Client: The target is a PAN domain-containing protein: MRRLFHGTWLAAGMAVFAVQAGAEEQHCRFYPKAGLIASAYDIVGAEACKAACVETEGCAAWSYTPHNFRPETGPGWCRLMAAVDEEVDDDRDYCGRL

The starting minibinder is: MEEALELLREYLKNPENRRLVKKYFKIYKENAKGQEVAFAKMLFMDALMEVAPEAVTEESLEVIYALVPFIRELSLEEFQEFAKKVEKLLQ

Predicted complex (target, then binder):
């Protein structure tokens, strides 16, 4: 095992890198308006939505709405955008900038 | 196409459902002005995805989740016909 950081709390510091990659833990929603590049309806998970943005020319931000019934396994709504028109707090959605 | 329009017509008999669809259809129309048909089709599906989380019943939500994949499979010409008929239902 690695780890050995038993009894040490700095796991938070080491885990920061997983948190930085775990976009699905950060809840927010972006509205692109004129900046919308593309939407996908078959992507599962916020990390997959972010990856689609990374691979899409001109994409600077992404916003993901999980499936209403099966948020972890069902396809959600992924919006890829060149610009964010409005950012709002949202308890369900995930969003991020590249 | 006729089955999807009838499904939507029944859905719209509920005044709250009609209000929500009208709200997001208006946003769709504004955003689709001057856009290519393929992009407008995407905006139409996005408008339905905005309705989905506001649906309060499972039956109501299932209608929205059935319409999006149906619309996704339409040709662009079929989409234009469908969207025109939806607009008429909302009048």
């Amino acid at each position: 095992m690695r780890r050995l950081f038993h009894g040490t709390w700095l796991a938070a510091g080491m885990a920061v890198f997983a948190v930085q990659a775990g976009a699905e833990e950060q809840h927010c929603r972006f509205y692109p308006k004129a900046g919308l590049i593309a939407s996908a309806y078959d992507i599962v998970g916020a990390e997959a939505c972010k990856a689609a943005c990374v691979e899409t020319e001109g994409c600077a931000a992404w916003s993901y709405t999980p499936h209403n019934f099966r948020p972890e396994t069902g396809p959600g709504w992924c919006r890829l955008m060149a610009a964010v028109d409005e950012e709002v707090d949202d308890d369900r959605d995930y969003c991020g900038r590249l | 196409m006729e089955e999807a329009l009838e499904l939507l017509r029944e859905y719209l008999k509920n005044p709250e459902n009609r209000r929500l669809v009208k709200k997001y259809f208006k946003i769709y129309k504004e955003n689709a002005k001057g856009q290519e048909v393929a992009f407008a089709k995407m905006l139409f599906m996005d408008a339905l995805m905005e309705v989905a989380p506001e649906a309060v019943t499972e039956e109501s939500l299932e209608v929205i989740y059935a319409l999006v994949p149906f619309i996704r499979e339409l040709s662009l010409e079929e989409f234009q016909e469908f969207a025109k008929k939806v607009e008429k239902l909302l009048q």

Consultant: All structures and binding outcomes here are predicted from models of the complex, not measured.

Client: The first round swaps binder aspartate 46 to glutamate and glutamate 50 to glutamine. Asp46 hydrogen-bonds to target Ser39, Tyr41 and Trp77, while Glu50 salt-bridges target Arg29. Does this raise, lower or preserve binding?

Consultant: It lowers predicted binding sharply. No reliable pose emerges, and either swap could be responsible.

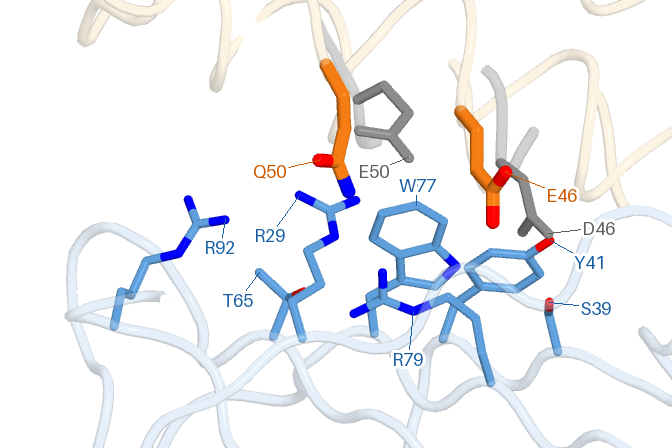
Aspartate 46 to glutamate and glutamate 50 to glutamine, overlaid on the earlier pose near target Arg29 and Trp77, with old side chains gray, new ones orange and target residues blue. Here and below, any dashes link polar atoms that lie close in one sampled model; the discussion ignores those that don't recur across predictions.

Client: What is your verdict on leucine 61 to tyrosine? The leucine rests against target Phe69.

Consultant: Favourable; predicted binding goes up, making this the reference for further swaps. Tyr61 keeps target Phe69 and adds His67 and Asn68, so its ring probably covers that loop better.

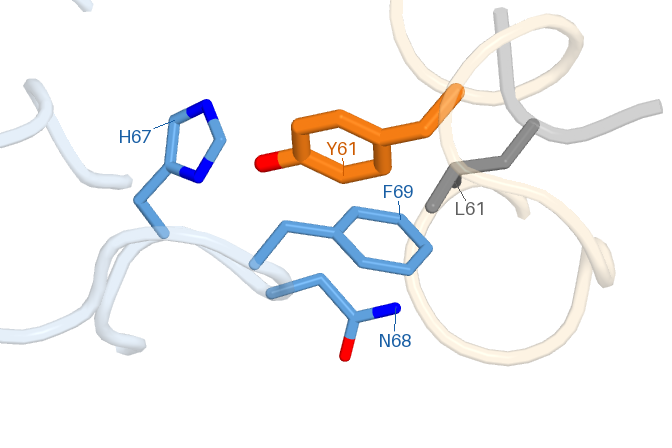
Leucine 61 to tyrosine beside target His67, Asn68 and Phe69.

Client: Next come aspartate 46 to leucine and glutamate 58 to alanine. Asp46 has its hydrogen bonds, and Glu58 meets target Phe69 and Arg70. Is binding compromised?

Consultant: Yes, severely, in the prediction, with no dependable pose. Leucine's side chain cannot hydrogen-bond and alanine cannot form a salt bridge, so both may contribute.

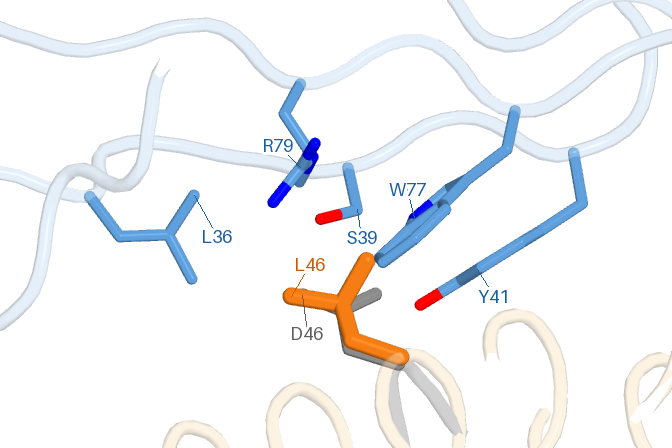
Aspartate 46 to leucine, overlaid on the earlier pose near target Ser39, Tyr41 and Trp77.

Client: How does proline 53 to phenylalanine affect the bound state? The proline touches target Arg92.

Consultant: The modelled bound state is greatly stabilised, and this becomes the reference. Phe53 lies against target Thr65, Pro66, Gly76, Trp77 and Arg92, with a backbone hydrogen bond to Arg92. The added contact may help, as may removing proline from a helix.

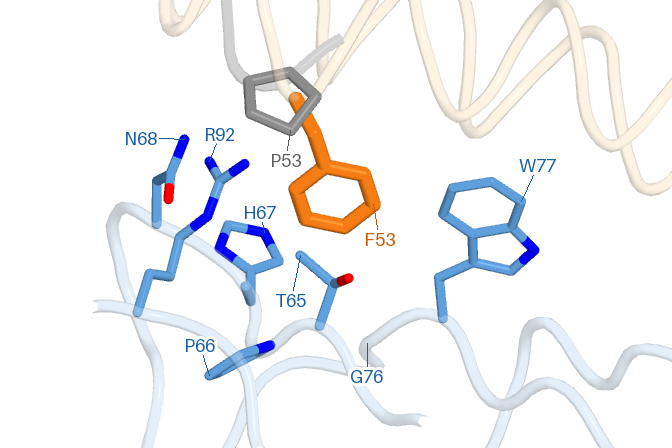
Proline 53 to phenylalanine among target Thr65, Pro66, Trp77 and Arg92.

Client: Binder Met49 sits against target Tyr41 and Trp77. Would methionine 49 to isoleucine lose grip?

Consultant: Yes, its predicted grip loosens greatly. Ile49 touches the same rings, while binder Tyr65 loses target His67. A stiffer, branched side chain may fit those rings less well.

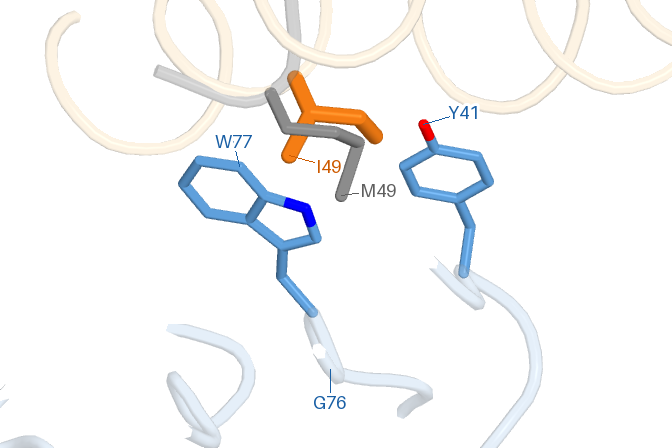
Methionine 49 to isoleucine beside target Tyr41 and Trp77.

Client: Does arginine 72 to tryptophan, in the fourth helix, improve or worsen binding? The arginine only grazes target Tyr41.

Consultant: It worsens predicted binding considerably. Trp72 reaches target Ala40, Tyr41 and Asp42, so lost contact is not the explanation. Perhaps a positive charge suits that acidic aspartate better than a bulky ring.

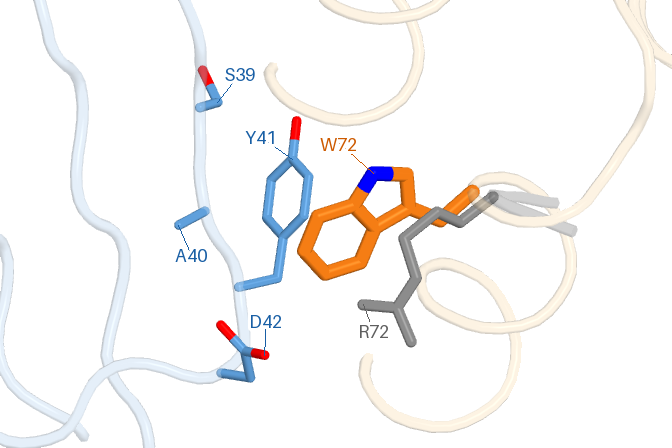
Arginine 72 to tryptophan near target Ala40, Tyr41 and Asp42.

Client: Binder Glu58 leans on target Phe69. Does glutamate 58 to aspartate raise, lower or preserve binding?

Consultant: It lowers computed binding steeply. Asp58 hardly reaches Phe69, which binder Val56 now touches, and binder Tyr65 loses target His67. With charge unchanged, length probably matters.

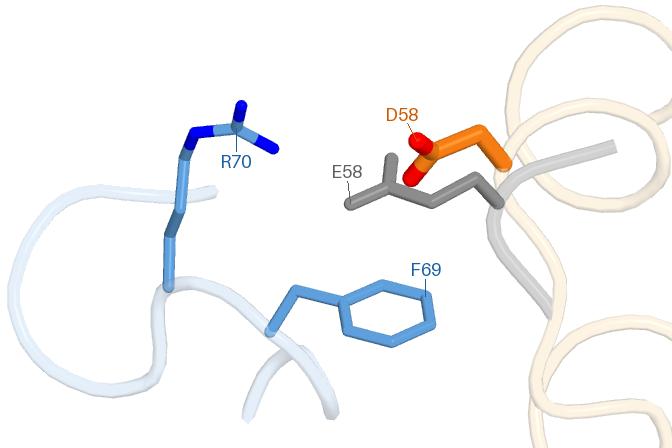
Glutamate 58 to aspartate near target Phe69 and Arg70.

Client: And your verdict on alanine 52 to leucine? The alanine has no lasting target contact.

Consultant: Unfavourable; predicted binding goes down. Leu52 brushes target Asn68. Binder Phe53 and Val56 gain target Asn68 and Phe69 respectively, while binder Tyr65 loses His67. These shifts don't clearly explain the decline.

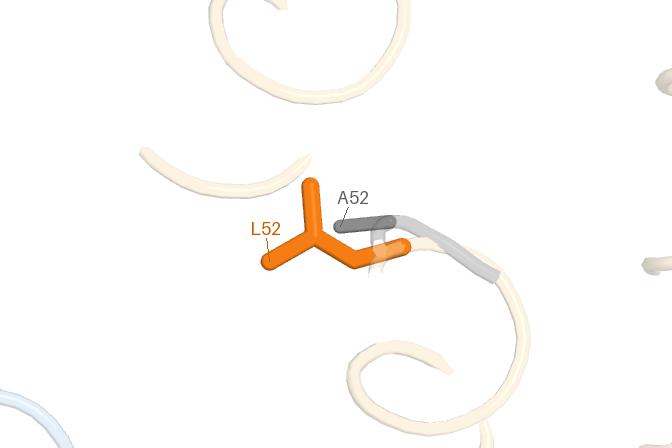
Alanine 52 to leucine, with no target residue close enough to draw.

Client: Do methionine 45 to serine and tyrosine 65 to threonine together compromise binding? Met45 touches target Tyr41; Tyr65 touches target His67 and Pro75, hydrogen-bonding to the latter's backbone.

Consultant: Yes, predicted binding is badly compromised. Ser45 still meets Tyr41, Thr65 disengages, and contacts around target Asn68 rearrange. Serine may cover the Tyr41 ring poorly, but this round cannot separate the swaps.

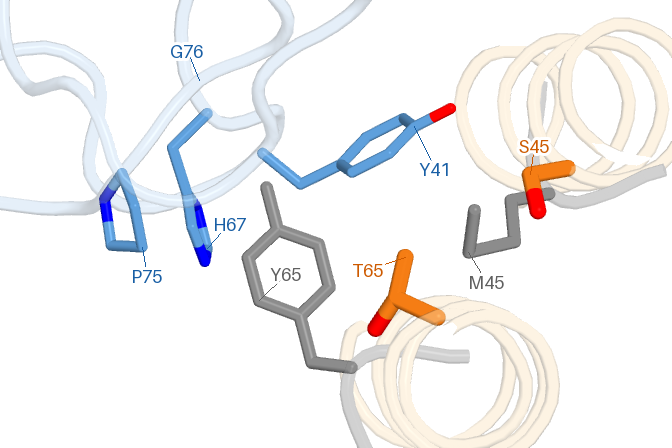
Methionine 45 to serine and tyrosine 65 to threonine near target Tyr41, His67 and Pro75.

Client: How would you characterise phenylalanine 53 to valine with valine 56 to asparagine? Phe53 covers the target patch around Thr65 and Trp77, and Val56, in a binder loop, touches target Asn68.

Consultant: The modelled bound state is stabilised, and both swaps enter the reference. Val53 keeps only Thr65 from that patch, but its backbone hydrogen-bonds to Asn68, as does Asn56. These polar contacts may outweigh the lost packing, though neither swap alone can be credited.

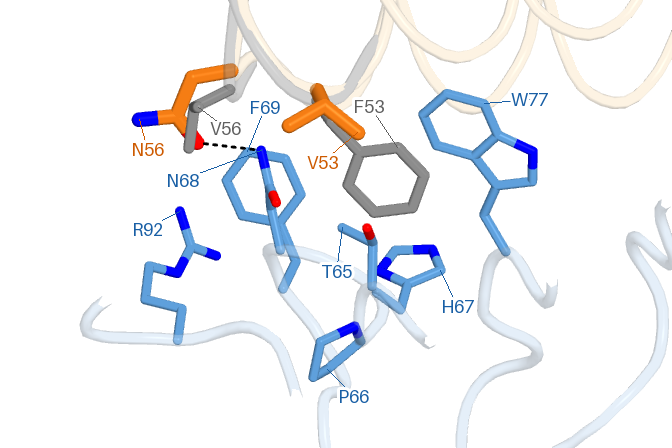
Phenylalanine 53 to valine and valine 56 to asparagine near target Thr65 and Asn68.

Client: Would tyrosine 65 to serine lose grip? The tyrosine still contacts target His67 and Pro75.

Consultant: No, its predicted grip stays about the same, and the reference stands. Ser65 makes no persistent contact, suggesting that the tyrosine's contacts are dispensable.

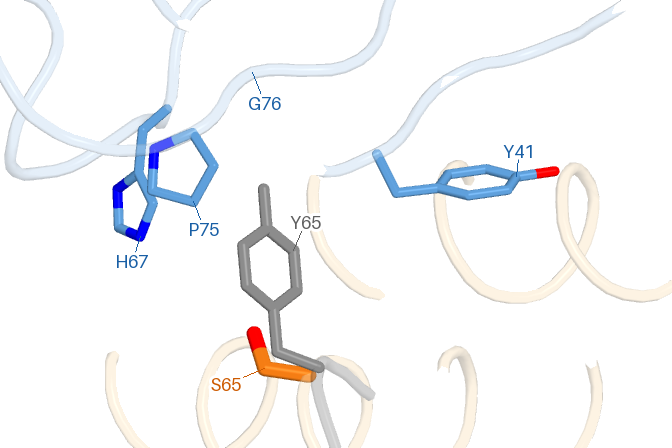
Tyrosine 65 to serine near target His67 and Pro75.

Client: Starting from those same contacts, does tyrosine 65 to threonine alone improve or worsen binding?

Consultant: Neither; the prediction looks neutral, although Thr65 leaves the interface. That points to methionine 45 to serine as the costly half of the earlier pair, albeit on a different reference.

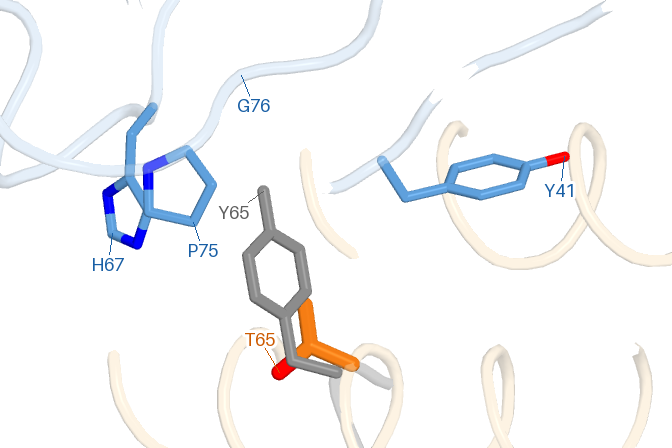
Tyrosine 65 to threonine near target His67 and Pro75.

Client: Back to the methionine against target Tyr41 and Trp77: does methionine 49 to tyrosine raise, lower or preserve binding?

Consultant: It lowers predicted binding greatly. Tyr49 keeps both partners, as isoleucine does, so the contacts don't explain it. Methionine's slim, flexible shape probably fits best.

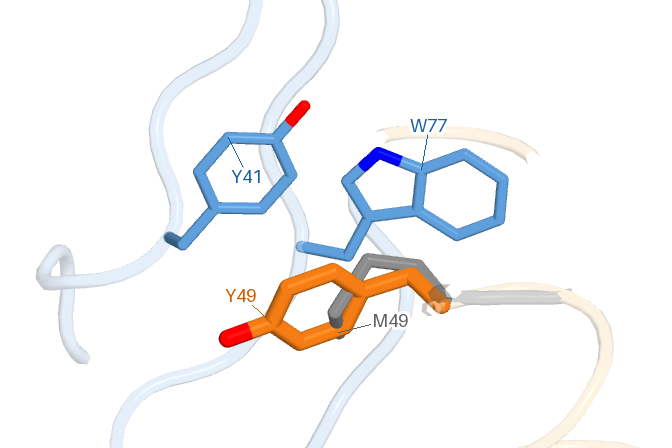
Methionine 49 to tyrosine beside target Tyr41 and Trp77.

Client: What verdict would you give aspartate 46 to histidine? The aspartate hydrogen-bonds to target Ser39, Tyr41 and Trp77.

Consultant: Very unfavourable; predicted binding falls steeply. His46 touches target Leu36, Ser39, Trp77 and Arg79 but hydrogen-bonds only to Ser39, and binder Phe39 loses Leu36. A short carboxylate seems to suit this site, consistent with the glutamate and leucine rounds.

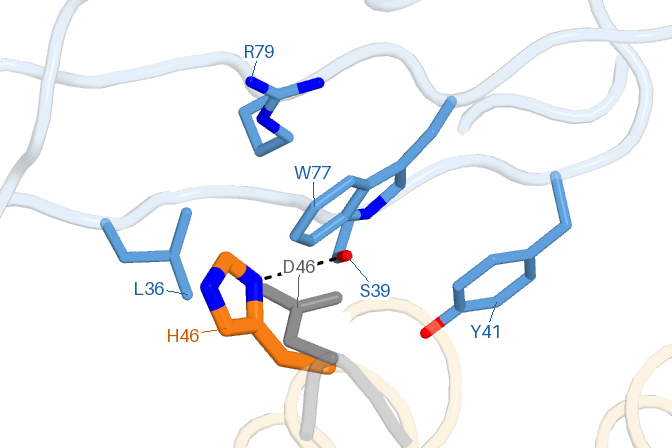
Aspartate 46 to histidine among target Leu36, Ser39, Tyr41, Trp77 and Arg79.

Client: Tell me if tyrosine 65 to methionine compromises binding, given the ring's contacts with target His67 and Pro75.

Consultant: No, predicted binding is essentially intact. Met65 only skims target Tyr41 and Pro75, again suggesting a tolerant position.

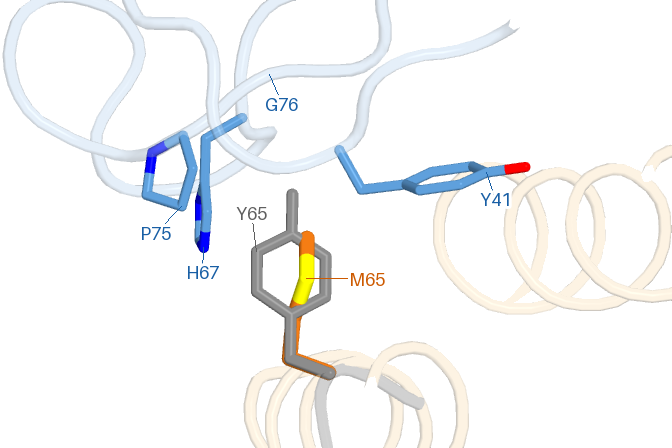
Tyrosine 65 to methionine near target Tyr41, His67 and Pro75.

Client: How does leucine 7 to lysine affect the bound state? This first-helix leucine has no stable target contact.

Consultant: The modelled bound state is about unaltered, probably because Lys7 also stays out of the interface.

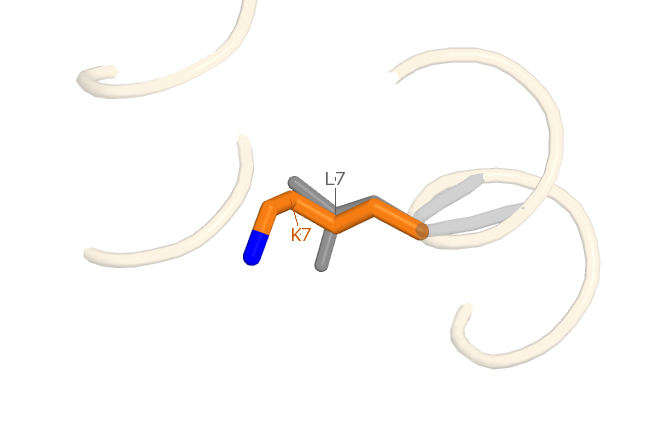
Leucine 7 to lysine, with no target residue close enough to draw.

Client: Would phenylalanine 39 to threonine with methionine 42 to asparagine lose grip? Phe39 touches target Ala34 and Leu36; Met42 touches target Leu36, Ile37 and Ala38.

Consultant: No, the predicted grip is much the same. Thr39 disengages, while Asn42 keeps Leu36 and Ala38 and hydrogen-bonds to target Ser39. Binder Leu43 also picks up Leu36, so gains may offset losses.

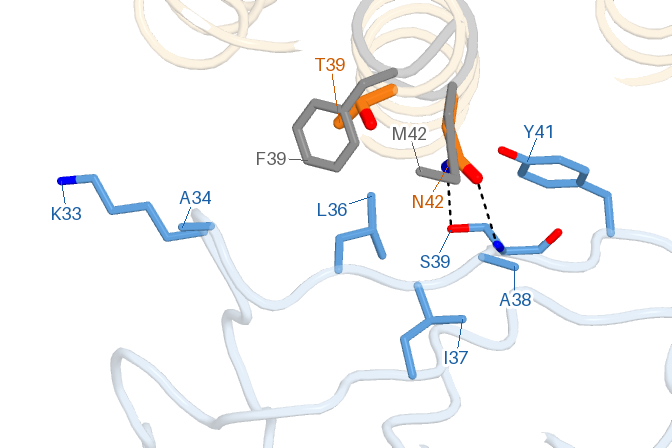
Phenylalanine 39 to threonine and methionine 42 to asparagine near target Leu36, Ala38 and Ser39.

Client: Which design comes out best overall?

Consultant: The reference carrying Val53, Asn56 and Tyr61, which has a confidently modelled interface and is predicted to bind far better than the start: MEEALELLREYLKNPENRRLVKKYFKIYKENAKGQEVAFAKMLFMDALMEVAVEANTEESYEVIYALVPFIRELSLEEFQEFAKKVEKLLQ

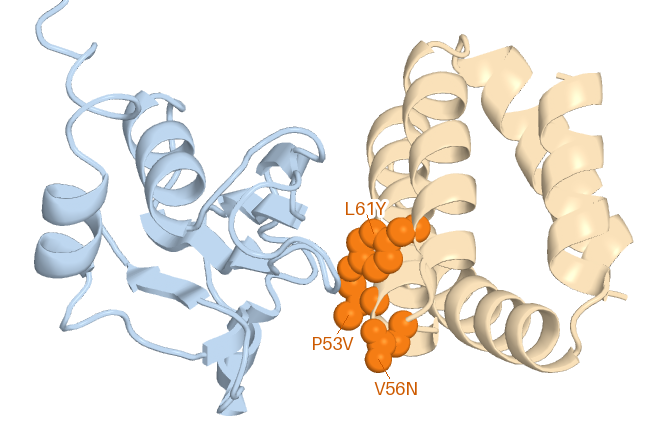
The final complex, with the target pale blue, the binder pale orange and side chains that differ from the start as orange spheres.

Client: So what does this target want from a binder?

Consultant: The predictions favour a close fit between the binder's third helix and target Ser39, Tyr41 and Trp77. That means a short, hydrogen-bonding aspartate at binder position 46 and flexible methionine at 49 and probably 45. Binder Glu50 pairs with target Arg29, though its contribution is not isolated.

Along the target loop from His67 to Arg70, they favour binder tyrosine at 61, glutamate's reach at 58, and valine at 53 together with asparagine at 56. Binder positions 7 and 65 tolerate the swaps tried, as do 39 and 42 as a pair.

They disfavour replacing binder Asp46, branching or rings at 49, shortening 58, leucine at 52 and tryptophan at 72. Touching more of the target does not by itself improve predicted binding.